Nanobody design against an archaeal peptidylprolyl isomerase

An arginine on a helix of this archaeal peptidylprolyl isomerase offers a binder both a positive charge and a long hydrocarbon stem to lie against. Beside it run a short strand and its flanking loops. The binder was a nanobody, numbered here sequentially along its chain. All structures and outcomes were inferred from computational predictions rather than measured.

Target sequence: MYYRLFSKNRLIKVTDKVKVSHIFVKKYSEAEQILEELRHGADFNNLAKTHSLCTTRKDGGKLPEFSKGRMVKEFEDVAFKLNKGEISGVVKTKIGYHIIKREE

Starting nanobody sequence: QVQLVESGGGLVQAGGSLRLSCAASGFLSPDSTSYWYRQAPGKEREWVAAIKSSGRTTRYADSVKGRFTISRDNAKNTVYLQMNSLKPEDTAVYYCNVQQETGSNGFYQYWGQGTQVTVSA

The starting nanobody, which served as the first baseline, met the target mainly through CDR3. Each design changed the best sequence so far and was compared with that baseline.

(1) Looking at Gln99Val/Gly106Ala/Phe107Trp, all in CDR3, the predicted verdict on binding was strongly unfavorable. Gln99 had hydrogen-bonded to target Arg39, while Phe107 had rested against target Leu35, Arg39 and Ile87 and paired its backbone with Ile87. No reliable pose emerged. Valine lacks the hydrogen-bonding amide and tryptophan may have been too bulky, but the effects could not be separated.

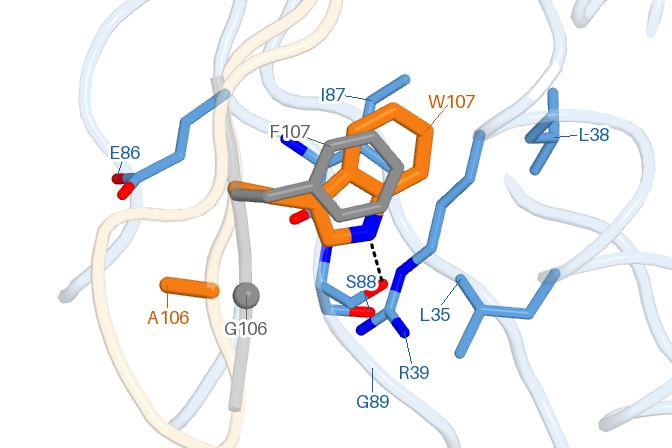
Phe107Trp and Gly106Ala near target Leu35, Arg39 and Ile87, with old side chains in gray, new ones in orange and target residues in blue. Throughout, dashed lines are the polar contacts of just the one model drawn; some don't hold up in repeat predictions, and the text doesn't count them.

(2) With Gly103Leu/Phe107Tyr, affinity was expected to stay about the same. Tyrosine reproduced the contacts of phenylalanine, consistent with their shared ring, and position 103 made no lasting contact before or after. Binder Ser104 gained a hydrogen bond to target Glu86, but the baseline was kept.

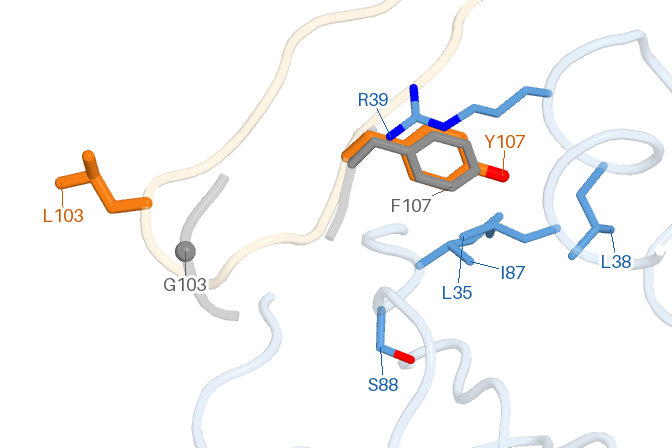
Phe107Tyr and Gly103Leu with target Leu35, Arg39 and Ile87.

(3) Phe107Leu/Tyr108Arg was predicted to disfavor binding. Tyr108 had hydrogen-bonded to target Asn83 and lain along Gly85 and Glu86. Two neighboring rings were thus removed together, and the complex could not be placed with confidence.

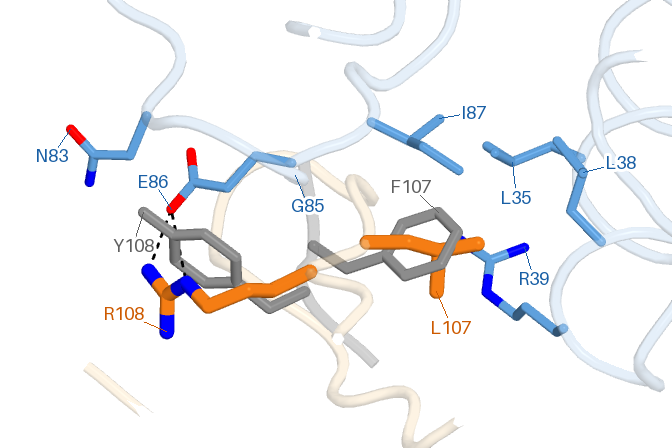
Phe107Leu and Tyr108Arg with target Arg39, Asn83, Glu86 and Ile87.

(4) For Thr102Met/Gly106Leu/Phe107Gly, the computed verdict was strongly unfavorable. Methionine could not replace the hydroxyl through which Thr102 had bonded to target Glu86, and glycine left nothing to cover target Ile87. Either loss might explain the absence of a dependable pose.

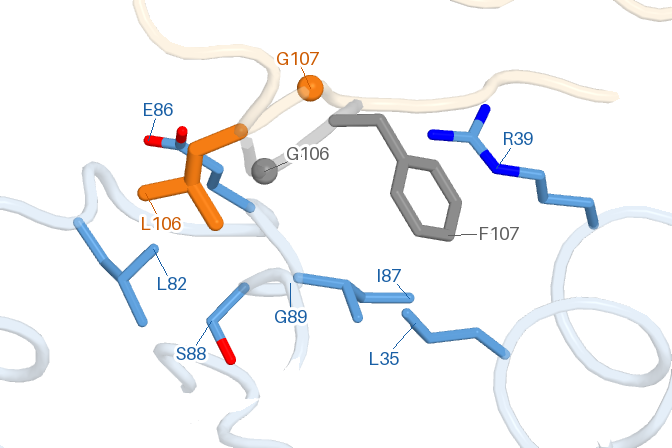
Gly106Leu and Phe107Gly, overlaid on the baseline pose, with target Arg39, Glu86 and Ile87.

(5) After Tyr108Trp/Gln109Tyr, affinity was expected to fall sharply. Gln109 had hydrogen-bonded to the backbone of target Leu38, and Tyr108 to target Asn83. The pose became uncertain even with Phe107 intact, suggesting that this edge of the site accommodated the larger rings poorly.

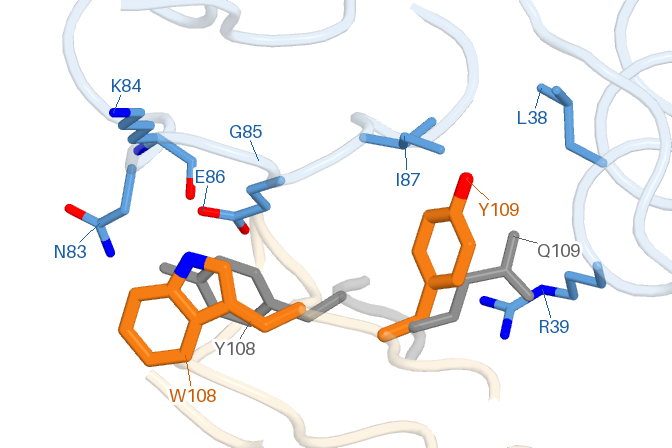
Tyr108Trp and Gln109Tyr, overlaid on the baseline pose, with target Leu38, Asn83 and Gly85.

(6) Thr102Ile/Phe107Leu was predicted to disfavor binding strongly. It removed the hydroxyl that bonded to target Glu86 and put a smaller, branched side chain in place of the ring against target Leu35, Arg39 and Ile87. No trustworthy pose remained to show which mattered more.

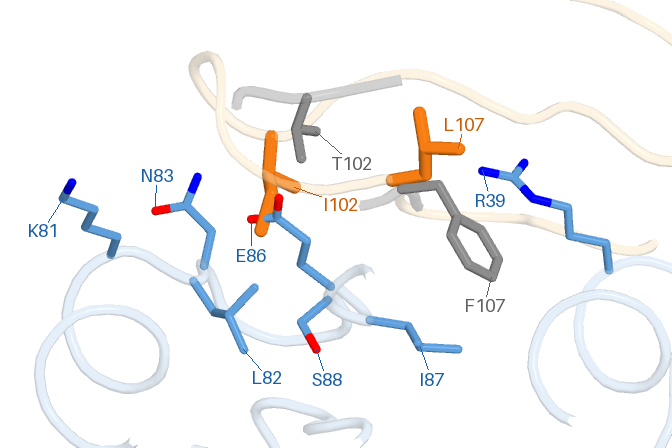
Phe107Leu and Thr102Ile, overlaid on the baseline pose, with target Arg39, Glu86 and Ile87.

(7) Looking at Asn105Thr/Phe107Ala, the modelled verdict was strongly unfavorable, and the pose was unresolved. Asn105 had only grazed target Arg39, Ser88 and Gly89. The likelier cause was therefore the alanine, whose methyl group could cover little of the surface that Phe107 had occupied.

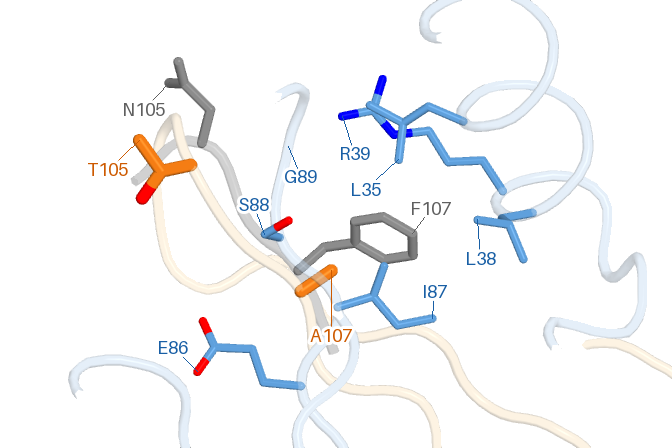
Phe107Ala and Asn105Thr with target Leu35, Arg39, Ile87 and Gly89.

(8) With Glu101Leu/Phe107Met/Tyr108Ile, affinity was expected to drop steeply. Binder Glu101 had formed a salt bridge with target Arg39, which leucine cannot make, and the rings at 107 and 108 disappeared with it. Hydrophobic side chains alone apparently did not suffice, since no convincing pose was found.

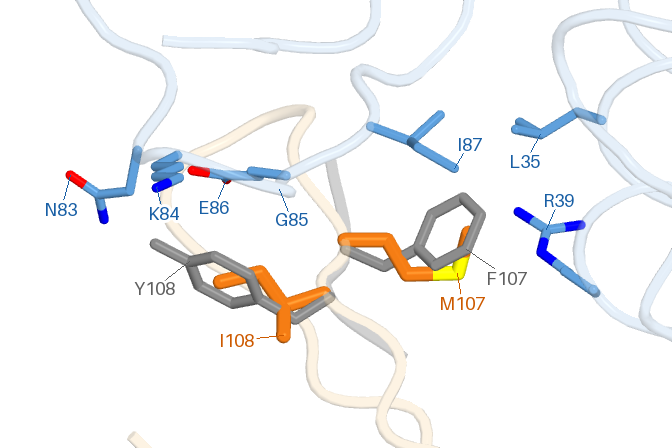
Phe107Met and Tyr108Ile with target Arg39, Asn83 and Ile87.

(9) Gly106Phe/Phe107Lys was predicted to weaken binding greatly. The ring moved to a position that had only brushed target residues Glu86 to Gly89, while lysine brought a positive charge to one that had lain against target Arg39. Repulsion was plausible, though no reliable pose supported it.

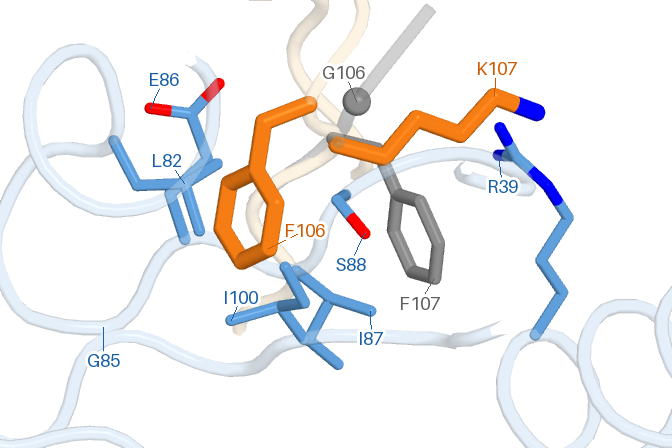
Phe107Lys and Gly106Phe, overlaid on the baseline pose, with target Arg39, Glu86 and Ile87.

(10) For Gly106Glu/Phe107Val, the predicted verdict was strongly unfavorable, with the placement uncertain. Valine was probably too short to span target Leu35, Arg39 and Ile87, and the new glutamate may have been repelled by target Glu86.

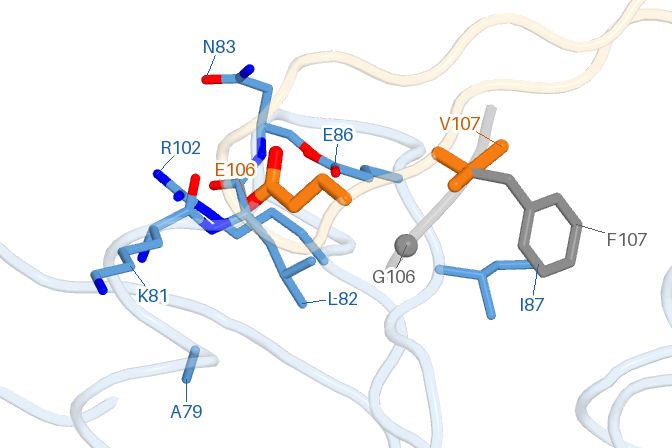
Phe107Val and Gly106Glu, overlaid on the baseline pose, with target Glu86 and Ile87.

(11) After Tyr108Gln/Gln109Glu, affinity was expected to increase. Gln108 gave up the tyrosine's bond to target Asn83 for one to the backbone of Lys84, while still touching Glu86. Glu109 traded the bond to target Leu38 for backbone pairing with Gly85, and the backbone of binder Asn105 bonded to target Arg39. These flexible polar residues seemed to let CDR3 pair more fully with the target strand. The design became the baseline.

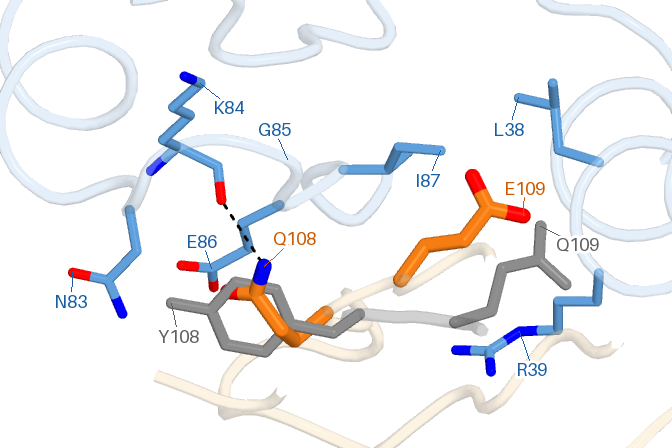
Tyr108Gln and Gln109Glu with target Leu38, Asn83, Lys84, Gly85 and Glu86.

(12) Arg59Ala/Asn105Leu was predicted to disfavor binding. Arg59, in CDR2, lost a marginal contact with target His40, whereas Leu105 preserved the backbone bond to target Arg39. These small differences did not explain the decline.

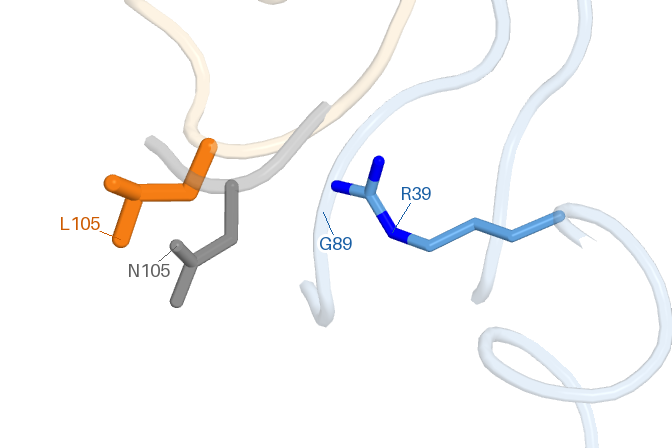
Asn105Leu with target Arg39 and Gly89.

(13) Looking at Glu101Trp/Phe107Tyr, the computed verdict was strongly unfavorable, and no credible pose survived. Tyr107 had been tolerated in design 2, albeit on the earlier baseline. Suspicion therefore fell on tryptophan at 101, which added bulk and removed the charge partner of target Arg39.

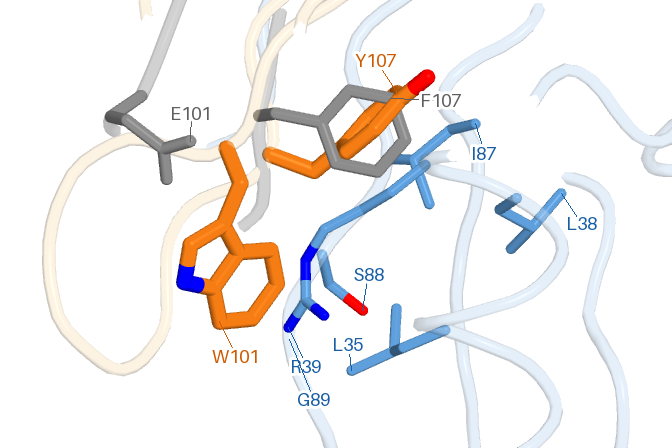
Phe107Tyr and Glu101Trp with target Leu35, Leu38, Arg39 and Ile87.

(14) With Glu101Gln/Gly106Leu/Phe107Leu, affinity was expected to fall sharply. Glutamine kept the shape of glutamate but lacked the charge for a salt bridge to target Arg39. The ring against target Leu38 and Ile87 was also gone and position 106 was bulkier, so the uncertain pose had no single identifiable cause.

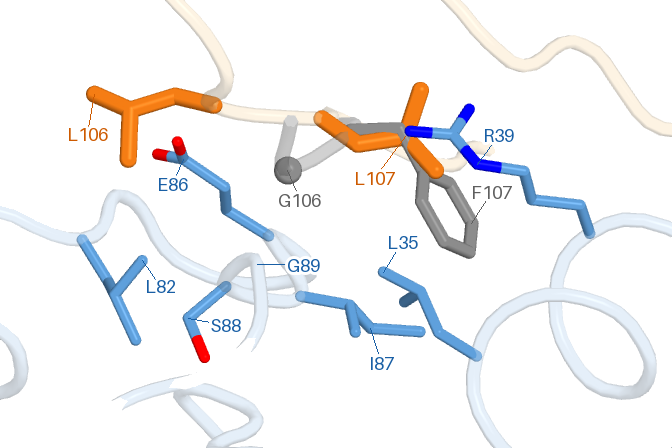
Phe107Leu and Gly106Leu, overlaid on the baseline pose, with target Leu35, Arg39 and Ile87.

(15) Ser104Gly/Asn105Gly/Phe107Leu was predicted to disfavor binding. Both glycines kept the contacts of their predecessors, and Leu107 retained target Leu38, Arg39 and Ile87 but no longer reached Leu35. Binder Glu101 lost its salt bridge to target Arg39, and binder Gln99 and Tyr37 lost packing. A new salt bridge from framework Arg45 to target Asp43 did not compensate. The smaller side chain or a looser loop may have unsettled the fit.

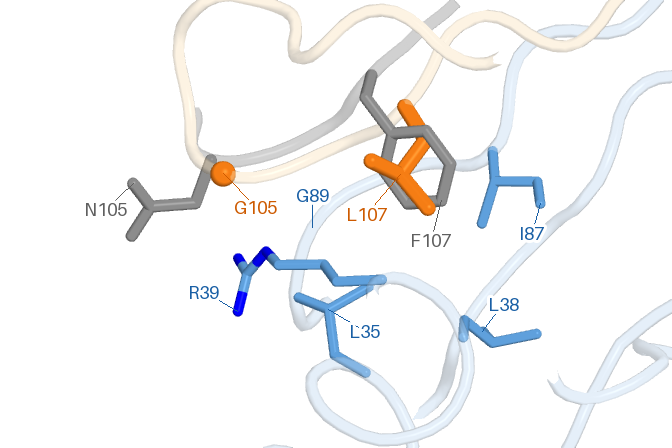
Phe107Leu and Asn105Gly with target Leu35, Leu38, Arg39 and Ile87.

(16) For Thr33Val/Gln99Leu/Gly106Arg, the predicted verdict was strongly favorable, and the pose shifted. Val33, in CDR1, met target Gly41, where threonine had made no steady contact. Leu99 left target Arg39 to nestle against Leu38 and Ile87. Arg106 formed a salt bridge with target Glu86 and lay against Ser88, a region glycine had only skimmed.

Binder Tyr35, Tyr37 and Glu44 gained polar contacts with target Ala42, Asp43 and Lys62, respectively, while Tyr37 left target Gly41 and Thr102 lost its bond to target Glu86. Hydrophobic packing and charge pairing probably both contributed, though no change was isolated. This became the baseline.

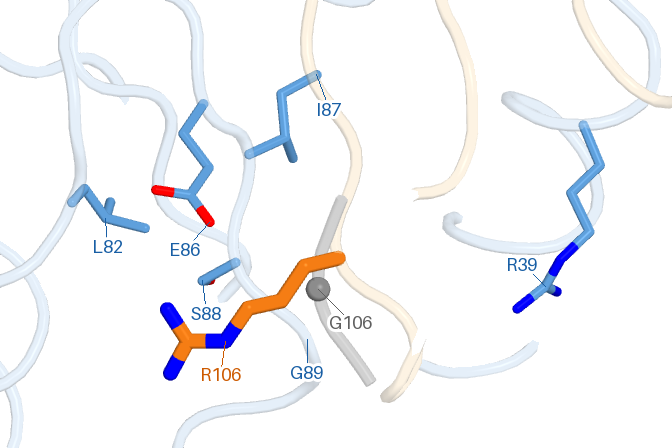
Gly106Arg with target Glu86, Ile87 and Ser88.

(17) After Ala50Asn/Phe107Thr, affinity was expected to decrease greatly. Ala50, in CDR2, had sat against target Gly41, where a larger polar residue might not fit. Threonine was also a small, polar substitute for the ring against target Leu38, Arg39 and Ile87. No dependable pose was obtained.

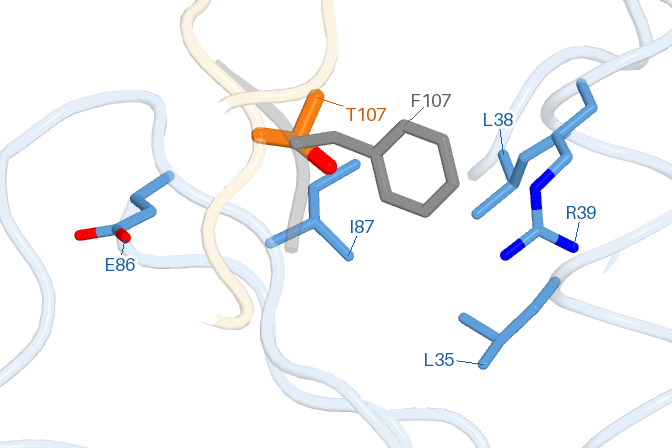
Phe107Thr, overlaid on the baseline pose, with target Leu38, Arg39 and Ile87.

(18) Thr102Ile/Ser104Gly was predicted to favor binding, and both changes were kept. Ile102 packed against target Glu86, which threonine by then scarcely reached, and Gly104 came lightly against target Gly89. With the threonine's hydrogen bond already gone, a larger nonpolar side chain may have made better use of the position. Both changes had appeared in poorer designs (6 and 15), but on other baselines and alongside Phe107Leu.

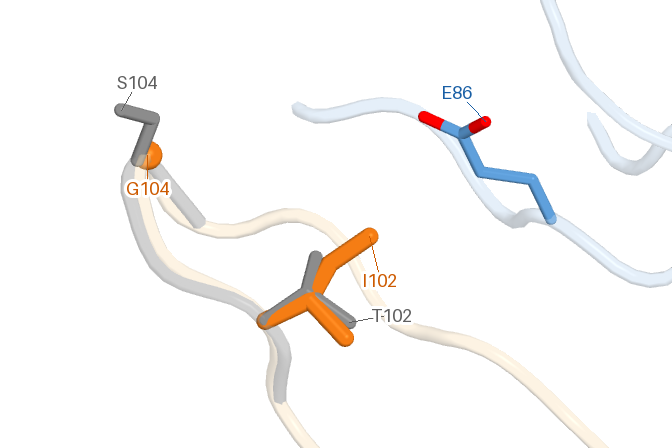
Thr102Ile and Ser104Gly with target Glu86.

Design 18 was the best overall, with a confidently modelled interface and predicted binding far better than at the start. It carried Thr33Val/Gln99Leu/Thr102Ile/Ser104Gly/Gly106Arg/Tyr108Gln/Gln109Glu.

Final nanobody sequence: QVQLVESGGGLVQAGGSLRLSCAASGFLSPDSVSYWYRQAPGKEREWVAAIKSSGRTTRYADSVKGRFTISRDNAKNTVYLQMNSLKPEDTAVYYCNVLQEIGGNRFQEYWGQGTQVTVSA

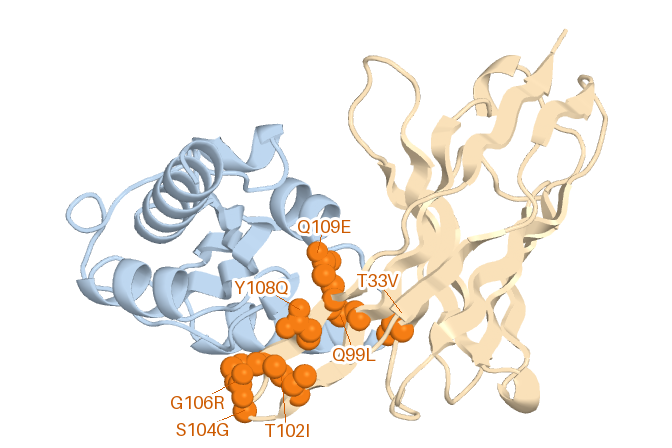
The final complex, with the target in pale blue, the binder in pale orange and side chains that differ from the start as orange spheres.

The predictions favored a binder with phenylalanine at 107, lying against target Leu38, Arg39 and Ile87 and pairing its backbone with Ile87. Tyrosine was the only substitute found in a design that held level, although position 107 was never changed alone. Beside this ring, they favored leucine at 99 for the same hydrophobic patch, glutamate at 101 for target Arg39, and arginine at 106 with isoleucine at 102 for target Glu86.

Along the target strand, the preferred pair was glutamine at 108 and glutamate at 109, which bonded to the backbone of target Lys84 and Gly85. In the final model Glu109 also formed a salt bridge with target Lys101, though like charges remained close between Glu109 and target Glu103, and between binder Arg45 and target Lys101. Outside CDR3, the small binder residues Val33 and Ala50 covered target Gly41, binder Tyr35 and Tyr37 bonded to target Ala42 and Asp43, and binder Arg59 paired with target Glu37.

The predictions argued against replacing the ring at 107 with a nonaromatic side chain, removing the negative charge at binder position 101, or placing bulkier rings at 108 and 109 together.